# Reading the interface between a minibinder and a DUF1488 protein

The starting design was a 63-residue minibinder that laid two helices and their connecting loop against the strands and neighbouring loops of its target, a DUF1488 domain-containing protein from Methylobacterium.

Target sequence: MPLERYTHGSPHYDAGTEGAIRFPMTDGQRVIACEITAEVLRDTFGEDGSDPLDEFLRHRAAIEAAASRAFDVGSFPNDLMELTTADFRGARPS

Starting design: MTRAERLARQIRRARRELKMYLFLLEVPGPSLPPEQRRRPQRRAAELERILERLEGEYARAVA

In silico complex, binder last:
Amino acid sequence: MPLERYTHGSPHYDAGTEGAIRFPMTDGQRVIACEITAEVLRDTFGEDGSDPLDEFLRHRAAIEAAASRAFDVGSFPNDLMELTTADFRGARPS
Amino acid sequence: MTRAERLARQIRRARRELKMYLFLLEVPGPSLPPEQRRRPQRRAAELERILERLEGEYARAVA
Repeated sequence: MPLERYTHGSPHYDAGTEGAIRFPMTDGQRVIACEITAEVLRDTFGEDGSDPLDEFLRHRAAIEAAASRAFDVGSFPNDLMELTTADFRGARPS
Repeated sequence: MTRAERLARQIRRARRELKMYLFLLEVPGPSLPPEQRRRPQRRAAELERILERLEGEYARAVA
């Protein structure tokens, strides 16, 4: 099953030392806790100075698509996924 | 890399993982069976014990 948005949960911004947004996704059998840092958002989408949660919401579909692709080719036995800039390389020519 | 620097990195990693499991446990899931919550609960408890040990080792390494 493809990884899709888990509609019963909401993204959460943790402004701690790393600054991260956590968001839930599901393959229909389990919920995966996904995370993207403000740094990865900036490096991937070229932050325009807006709040990290606003930037996440603006690019949510692309971020969720990257999570889905990573899920298809990876293994997540602990139900955790940490997105990196590498997870977005398939979205642009190189 | 010093022992203290290695321990600090291990602590930061364990704290990050713990936050992800706590997030997973707080996700609303009215249709999810309780057994699907037991593995994240167990892993979070393990990370808390690991953090206690690592933080103690770190304190000794920097003293």

Helix 1 supplied the nonpolar centre: binder M20, F23 and L24 covered a surface that included target P24, V31, A33 and L80. Beside them, binder R16 formed salt bridges with target E18, E35 and E82. The connecting loop reached target Y6 and H8, while helix 2 met target Q29 and the loop from P77 to D79. All structures and binding effects described here came from computational prediction, not from experiments.

## Helix 1 and the target's strands

M20R/V27T/S31N/E48R was predicted to bind worse than the starting design, which remained the running best. Binder M20 had lain across target A33, C34, E35, L80 and E82. Arginine formed salt bridges with the glutamates but left A33 and C34, while threonine at binder position 27 lost valine's contacts with target Y6 and P24. The new charge pairs may not have repaid the lost packing.

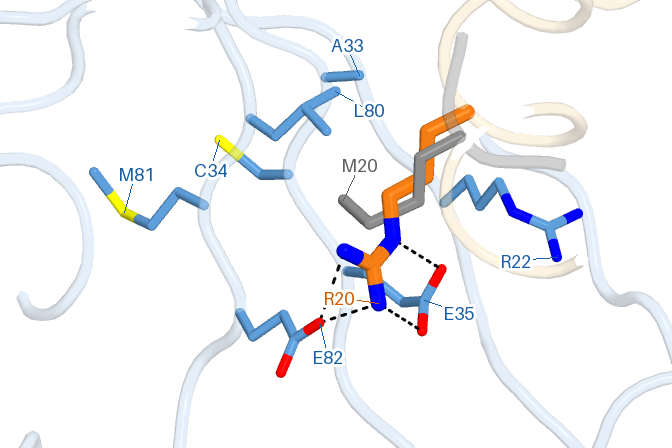
M20R is shown among target A33, E35, L80 and E82, with the old side chain gray, the new one orange and target residues blue. These views use one predicted model apiece and draw its polar contacts as dashes; a bond that most other predictions lack is treated as absent in the text.

With R13V/F23H/L32M/R39A, predicted binding was far weaker. The binder could not be placed reliably, so only the old contacts offered clues. Binder R13 and R39 had paired with target E82 and D79, and binder F23 had nestled among target H12, R22, F23, P24 and A33. Removing the charges or making that ring more polar could each have been costly.

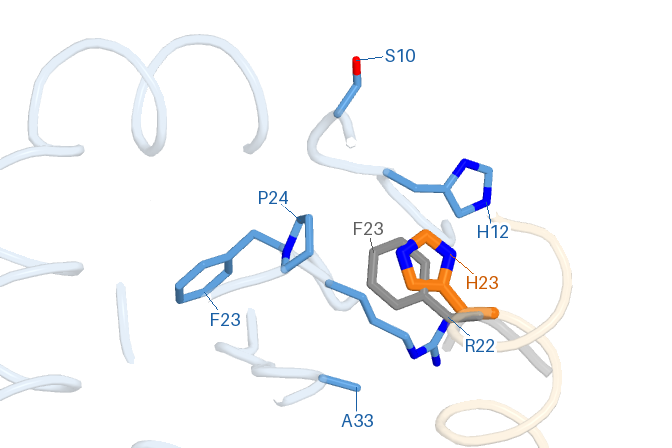
F23H is laid onto the earlier design's pose, near target H12, R22, F23 and P24.

Q10E/K19R was predicted to boost binding and became the running best. Binder position 10 had no lasting target contact before or after. Binder K19 had formed a salt bridge with target D14, whereas arginine hydrogen-bonded to target T17 and stayed near the like charge of R22. Its broader hydrogen-bonding group may have suited this polar edge, although neither substitution was tested alone.

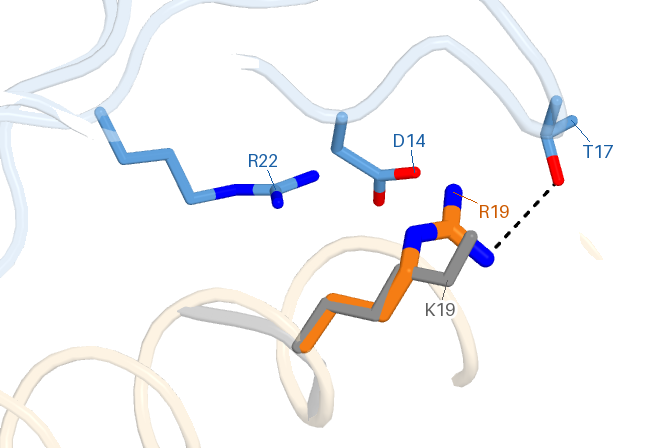
K19R is shown beside target D14, T17 and R22.

## The connecting loop at target Y6 and H8

The predicted effect of S31H/L32I was negative. Binder S31 had hydrogen-bonded to target Y6, and histidine bonded to target H8 instead. Isoleucine kept leucine's contact with target V31 but not with Y6. A looser hold on Y6 was a possible cause, though other loop residues rearranged against it.

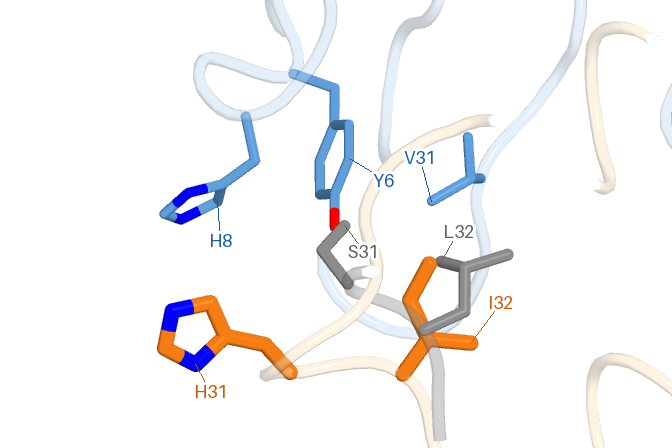
S31H and L32I are shown with target Y6, H8 and V31.

P30M/S31H was predicted to bind better, and both substitutions were carried forward. Binder P30 had made no lasting contact, but methionine reached target Y6, G9 and P24. Binder H31 rested against target H8 and used its backbone to hydrogen-bond with Y6 and the backbone of H8. A flexible nonpolar side chain at position 30 may have helped seat the loop, which would explain why S31H fared differently in this company.

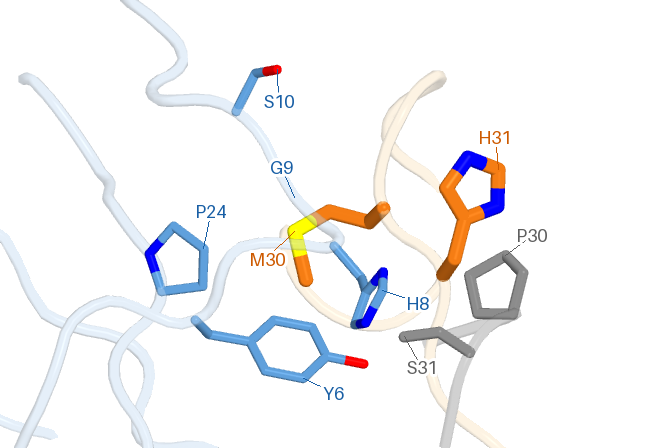
P30M and S31H are shown against target Y6, H8, G9 and P24.

## The aromatic residues of helix 1

R19K/Y21W/F23Y/R39Y was predicted to diminish binding greatly, and no dependable pose emerged. In the running best, binder R19 and R39 had formed salt bridges with target D14 and D79, and binder Y21 had hydrogen-bonded to the backbone of target N78. Enlarging two interface rings while removing the charge facing D79 may have been too much to accommodate.

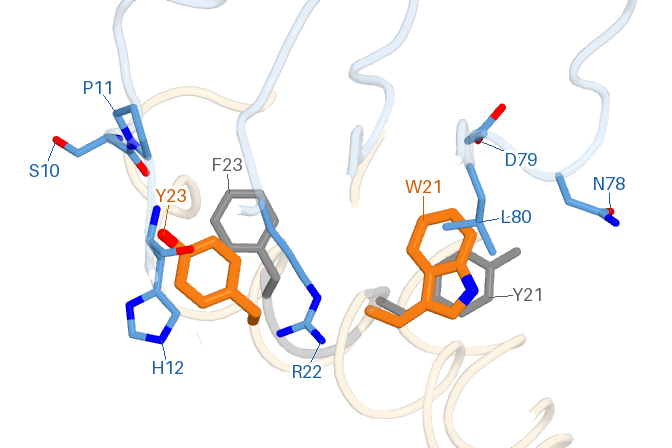
Y21W and F23Y are overlaid on the earlier design's pose, with target H12, R22, N78 and L80.

For F23R/L32R, predicted binding was also far weaker, again without a trustworthy placement. Binder F23 had leaned on target R22 and its neighbours, and binder L32 on target Y6 and V31. Both sites probably favored nonpolar side chains, and arginine at binder position 23 would also have faced the positive charge of target R22.

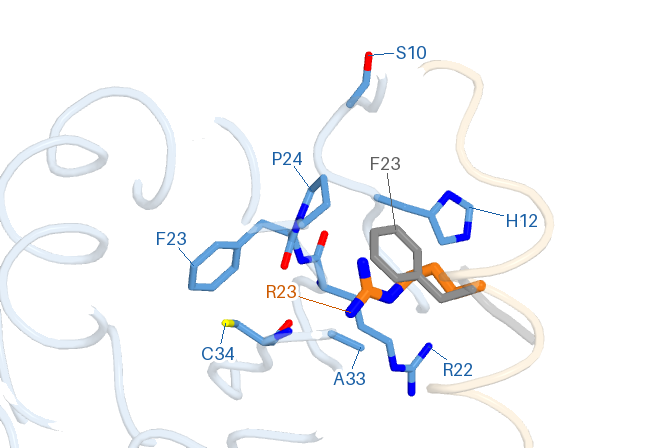
F23R is superimposed on the earlier design's pose, among target H12, R22, F23 and P24.

Y21I/L32Q was predicted to be harmful. Isoleucine still touched target L80 but, lacking tyrosine's hydroxyl, lost the hydrogen bond to the backbone of target N78. Glutamine gave up leucine's packing against target Y6 and V31. Either loss could have accounted for the decline.

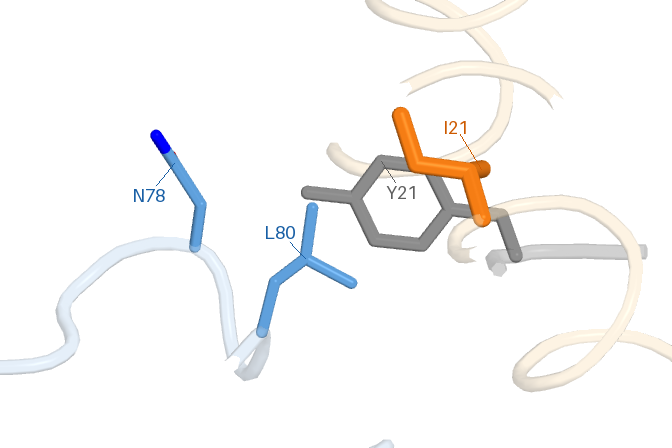
Y21I is shown next to target N78 and L80.

## The loop and the polar rim

E17L/R19Y/V27S/G29H had a negative predicted effect. Binder position 17 stayed against target L80, and position 29 still only grazed target H8, G9 and S10. The clearer changes were that tyrosine lost arginine's salt bridge to target D14 and serine lost valine's contact with target H12, making these the likelier causes.

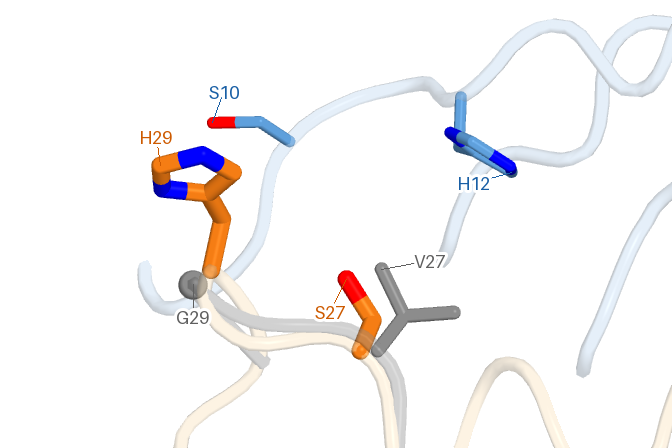
V27S and G29H are shown near target S10 and H12.

M30F/Q36N was predicted to bind worse. Asparagine preserved glutamine's hydrogen bond to the backbone of target Q29 and added contact with R30. Phenylalanine, however, did not take methionine's place on target Y6, G9 and P24, and binder H31 lost its backbone hydrogen bonds. A rigid ring may have been unable to follow a surface that suited a flexible chain.

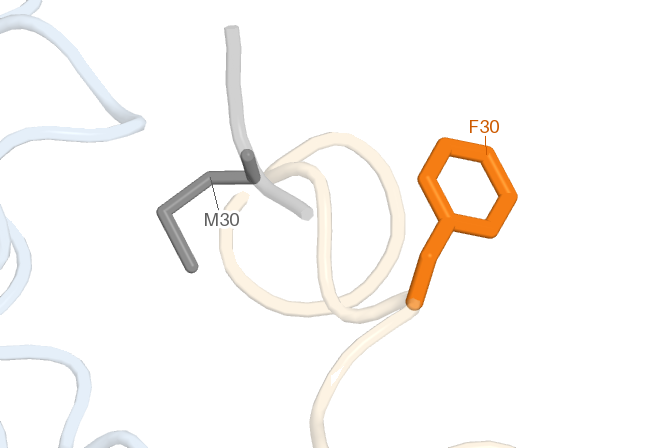
M30F is shown with the old binder laid onto the new pose and no target residue close enough to draw.

Y21M/H31W was predicted to be very harmful, and the complex could not be modelled with confidence. Methionine lacked the hydroxyl that binder Y21 could offer the backbone of target N78. Tryptophan added bulk where binder H31 had fitted against target H8, and may have dislodged the loop.

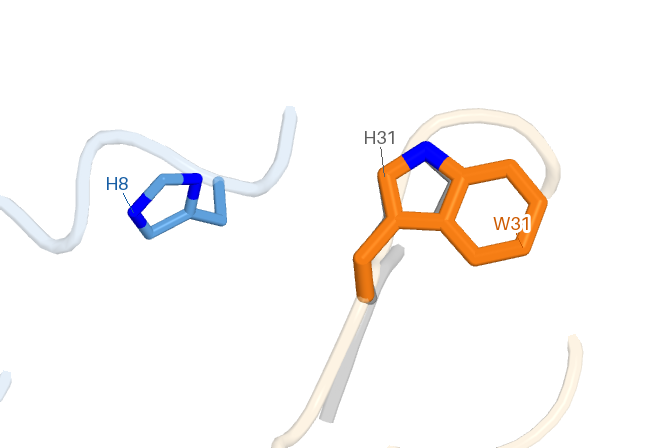
H31W is shown with target H8.

Predicted binding was weaker for R19E/R39M. Glutamate put a negative charge beside target D14, where arginine had formed a salt bridge. Methionine lay against target N78 and D79 but lost the salt bridge to D79 and the hydrogen bond to the backbone of P77. These acidic target sites appeared to prefer positive partners.

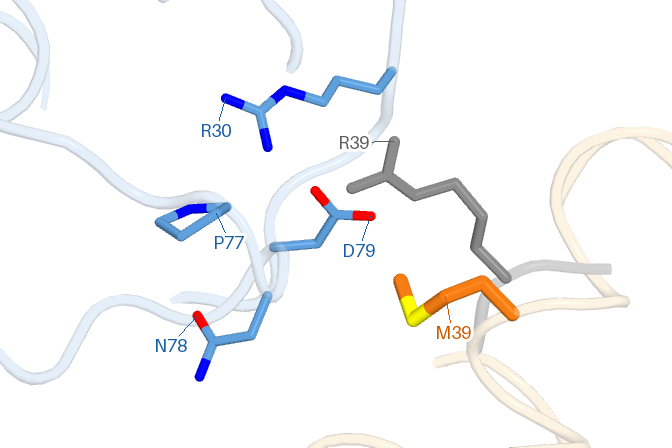
R39M is shown among target R30, P77, N78 and D79.

Y21W/L32E was predicted to bind far worse, and the binder shifted on the target. Tryptophan rested on target D79 and L80 without the hydrogen bond to N78. Glutamate lost leucine's contacts with target Y6 and V31, and binder M30 came away from target G9 and P24. As with Y21I/L32Q, losing the tyrosine could not be separated from making position 32 polar.

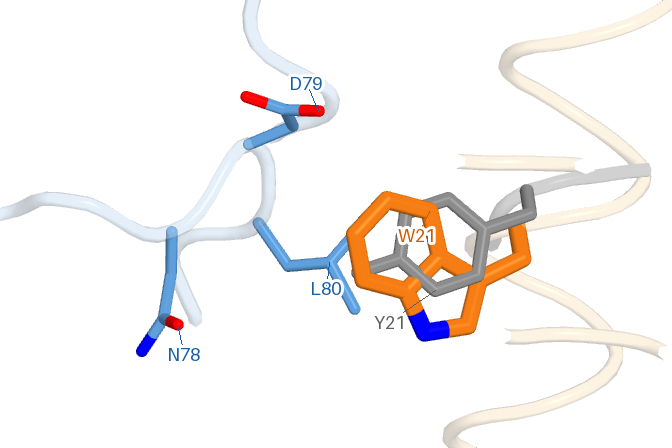
Y21W is shown beside target N78, D79 and L80.

V27T/H31I/L32I/P40A had a positive predicted effect and became the running best. Binder I31 kept the backbone hydrogen bond to target Y6 and the packing against H8, though not the backbone bond to H8. Binder I32 held target V31 but left Y6, binder T27 left target H12, and position 40 stayed out of contact.

These local changes did not explain the gain. Elsewhere, binder R16 gained a salt bridge with target E18, and binder R19 and L24 settled against target R22 and V31, respectively. Replacing a proline within helix 2 may have steadied the binder, but no design isolated that substitution.

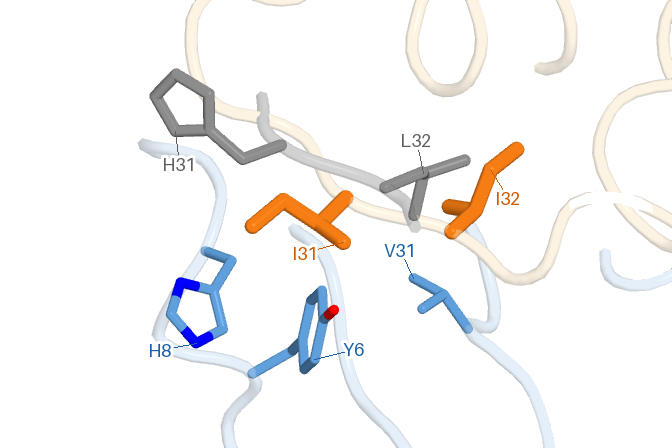
H31I and L32I are shown against target Y6, H8 and V31.

## The nonpolar centre and its flanks

R16N/M20L was predicted to be harmless but no help, so the running best stayed. Binder R16 had formed salt bridges with target E18, E35 and E82, whereas asparagine only hydrogen-bonded to E35. Leucine kept methionine's contacts with target A33, L80 and E82, trading E35 and M81 for R22. Either the salt bridges were worth little, as can happen at exposed sites, or leucine compensated for them.

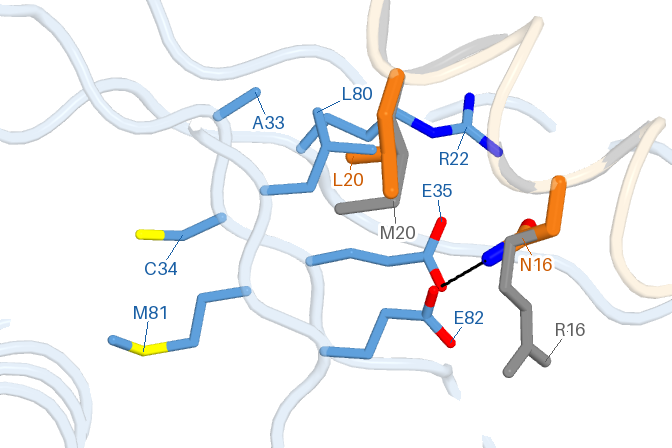
R16N and M20L are shown with target R22, A33, E35, L80 and E82.

I31L/I32A was predicted to diminish binding sharply. Leucine lost both the packing against target H8 and the backbone hydrogen bond to Y6, while alanine touched target Y6 in place of V31. Contacts along helix 1 also disappeared, including the salt bridge from binder R13 to target E82. Both new residues were nonpolar, suggesting that shape and size mattered in this loop.

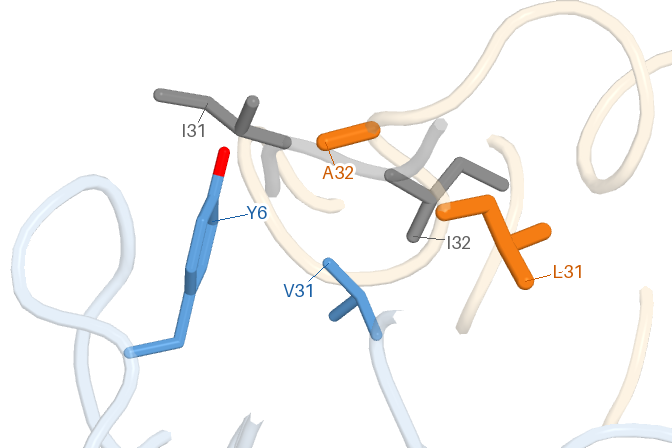
I31L and I32A are shown near target Y6 and V31, with the old binder laid onto the new pose.

The predicted effect of F23M/Q36V was strongly negative. Methionine occupied much of phenylalanine's site but no longer reached target H12. Binder Q36 had by then been lying against target R30 and hydrogen-bonding to the backbone of V31, whereas valine merely touched V31. Binder I31 and I32 also lost their packing, so the ring, the amide or both may have helped position the loop.

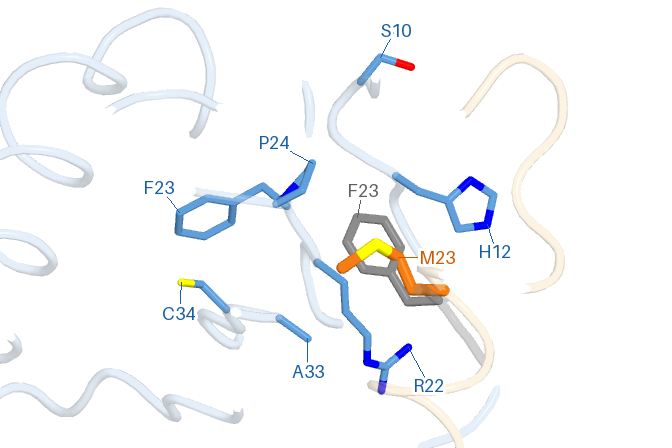
F23M is shown among target H12, R22, F23, P24 and A33.

R19A/L24K was predicted to bind much worse. Alanine scarcely reached target R22, against which arginine had rested. Lysine gained a salt bridge to target D79 and a hydrogen bond to the backbone of V31, but lost leucine's packing against V31. Binder Y21 also lost its bond to target N78. The new polar contacts may not have covered the cost of bringing a charge into the nonpolar centre.

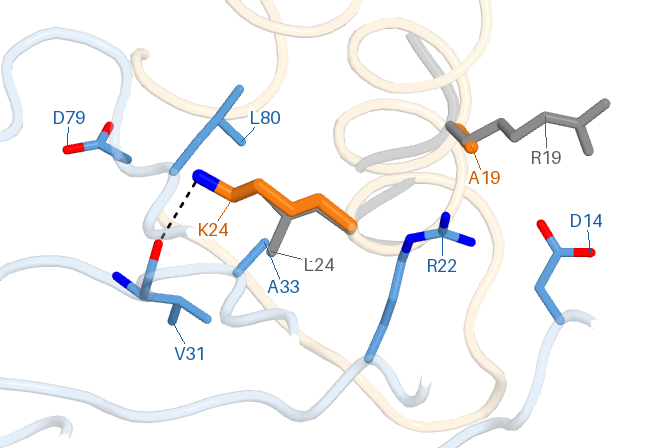
R19A and L24K are shown with target D14, R22, V31, A33 and D79.

## The interface as a whole

The best design overall carried Q10E/K19R/V27T/P30M/S31I/L32I/P40A relative to the start. It was predicted to bind far better than the starting design, with a confidently modelled interface.

Final design: MTRAERLAREIRRARRELRMYLFLLETPGMIIPPEQRRRAQRRAAELERILERLEGEYARAVA

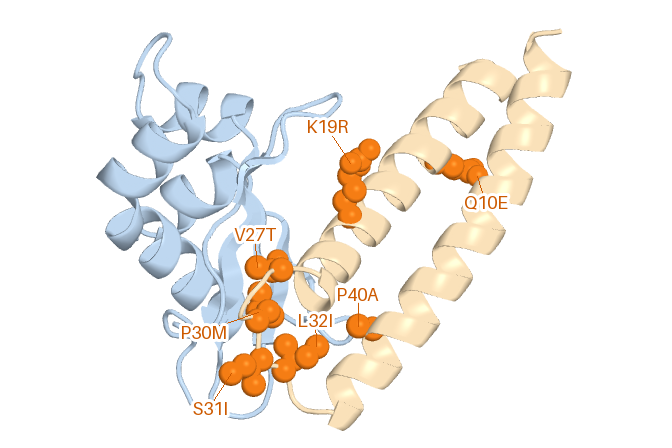
The whole final complex is shown with the target pale blue, the binder pale orange and side chains that differ from the start as orange spheres.

The predictions favored a nonpolar centre on helix 1: methionine or leucine at binder position 20, phenylalanine at 23 against target H12, R22, F23 and P24, and leucine at 24 over target V31 and A33. In the binder's loop they favored methionine at 30, isoleucine or histidine at 31 with a backbone hydrogen bond to target Y6, and isoleucine or leucine at 32 against target V31.

Around the rim, the favored designs kept binder Y21 and Q36 hydrogen-bonded to the target backbone, arginine at 19 near target D14 and R22, and arginines at 39 and 43 facing target N78 and D79. Binder R16 appeared replaceable, at least alongside M20L.

Because substitutions always came in groups, each preference remained an inference. Taken together, the predictions argued against charges at binder positions 20, 23, 24 and 32, against replacing binder Y21, F23 or R39, and against phenylalanine at 30 or tryptophan at 31, even where the replacement looked chemically mild or offered a new salt bridge.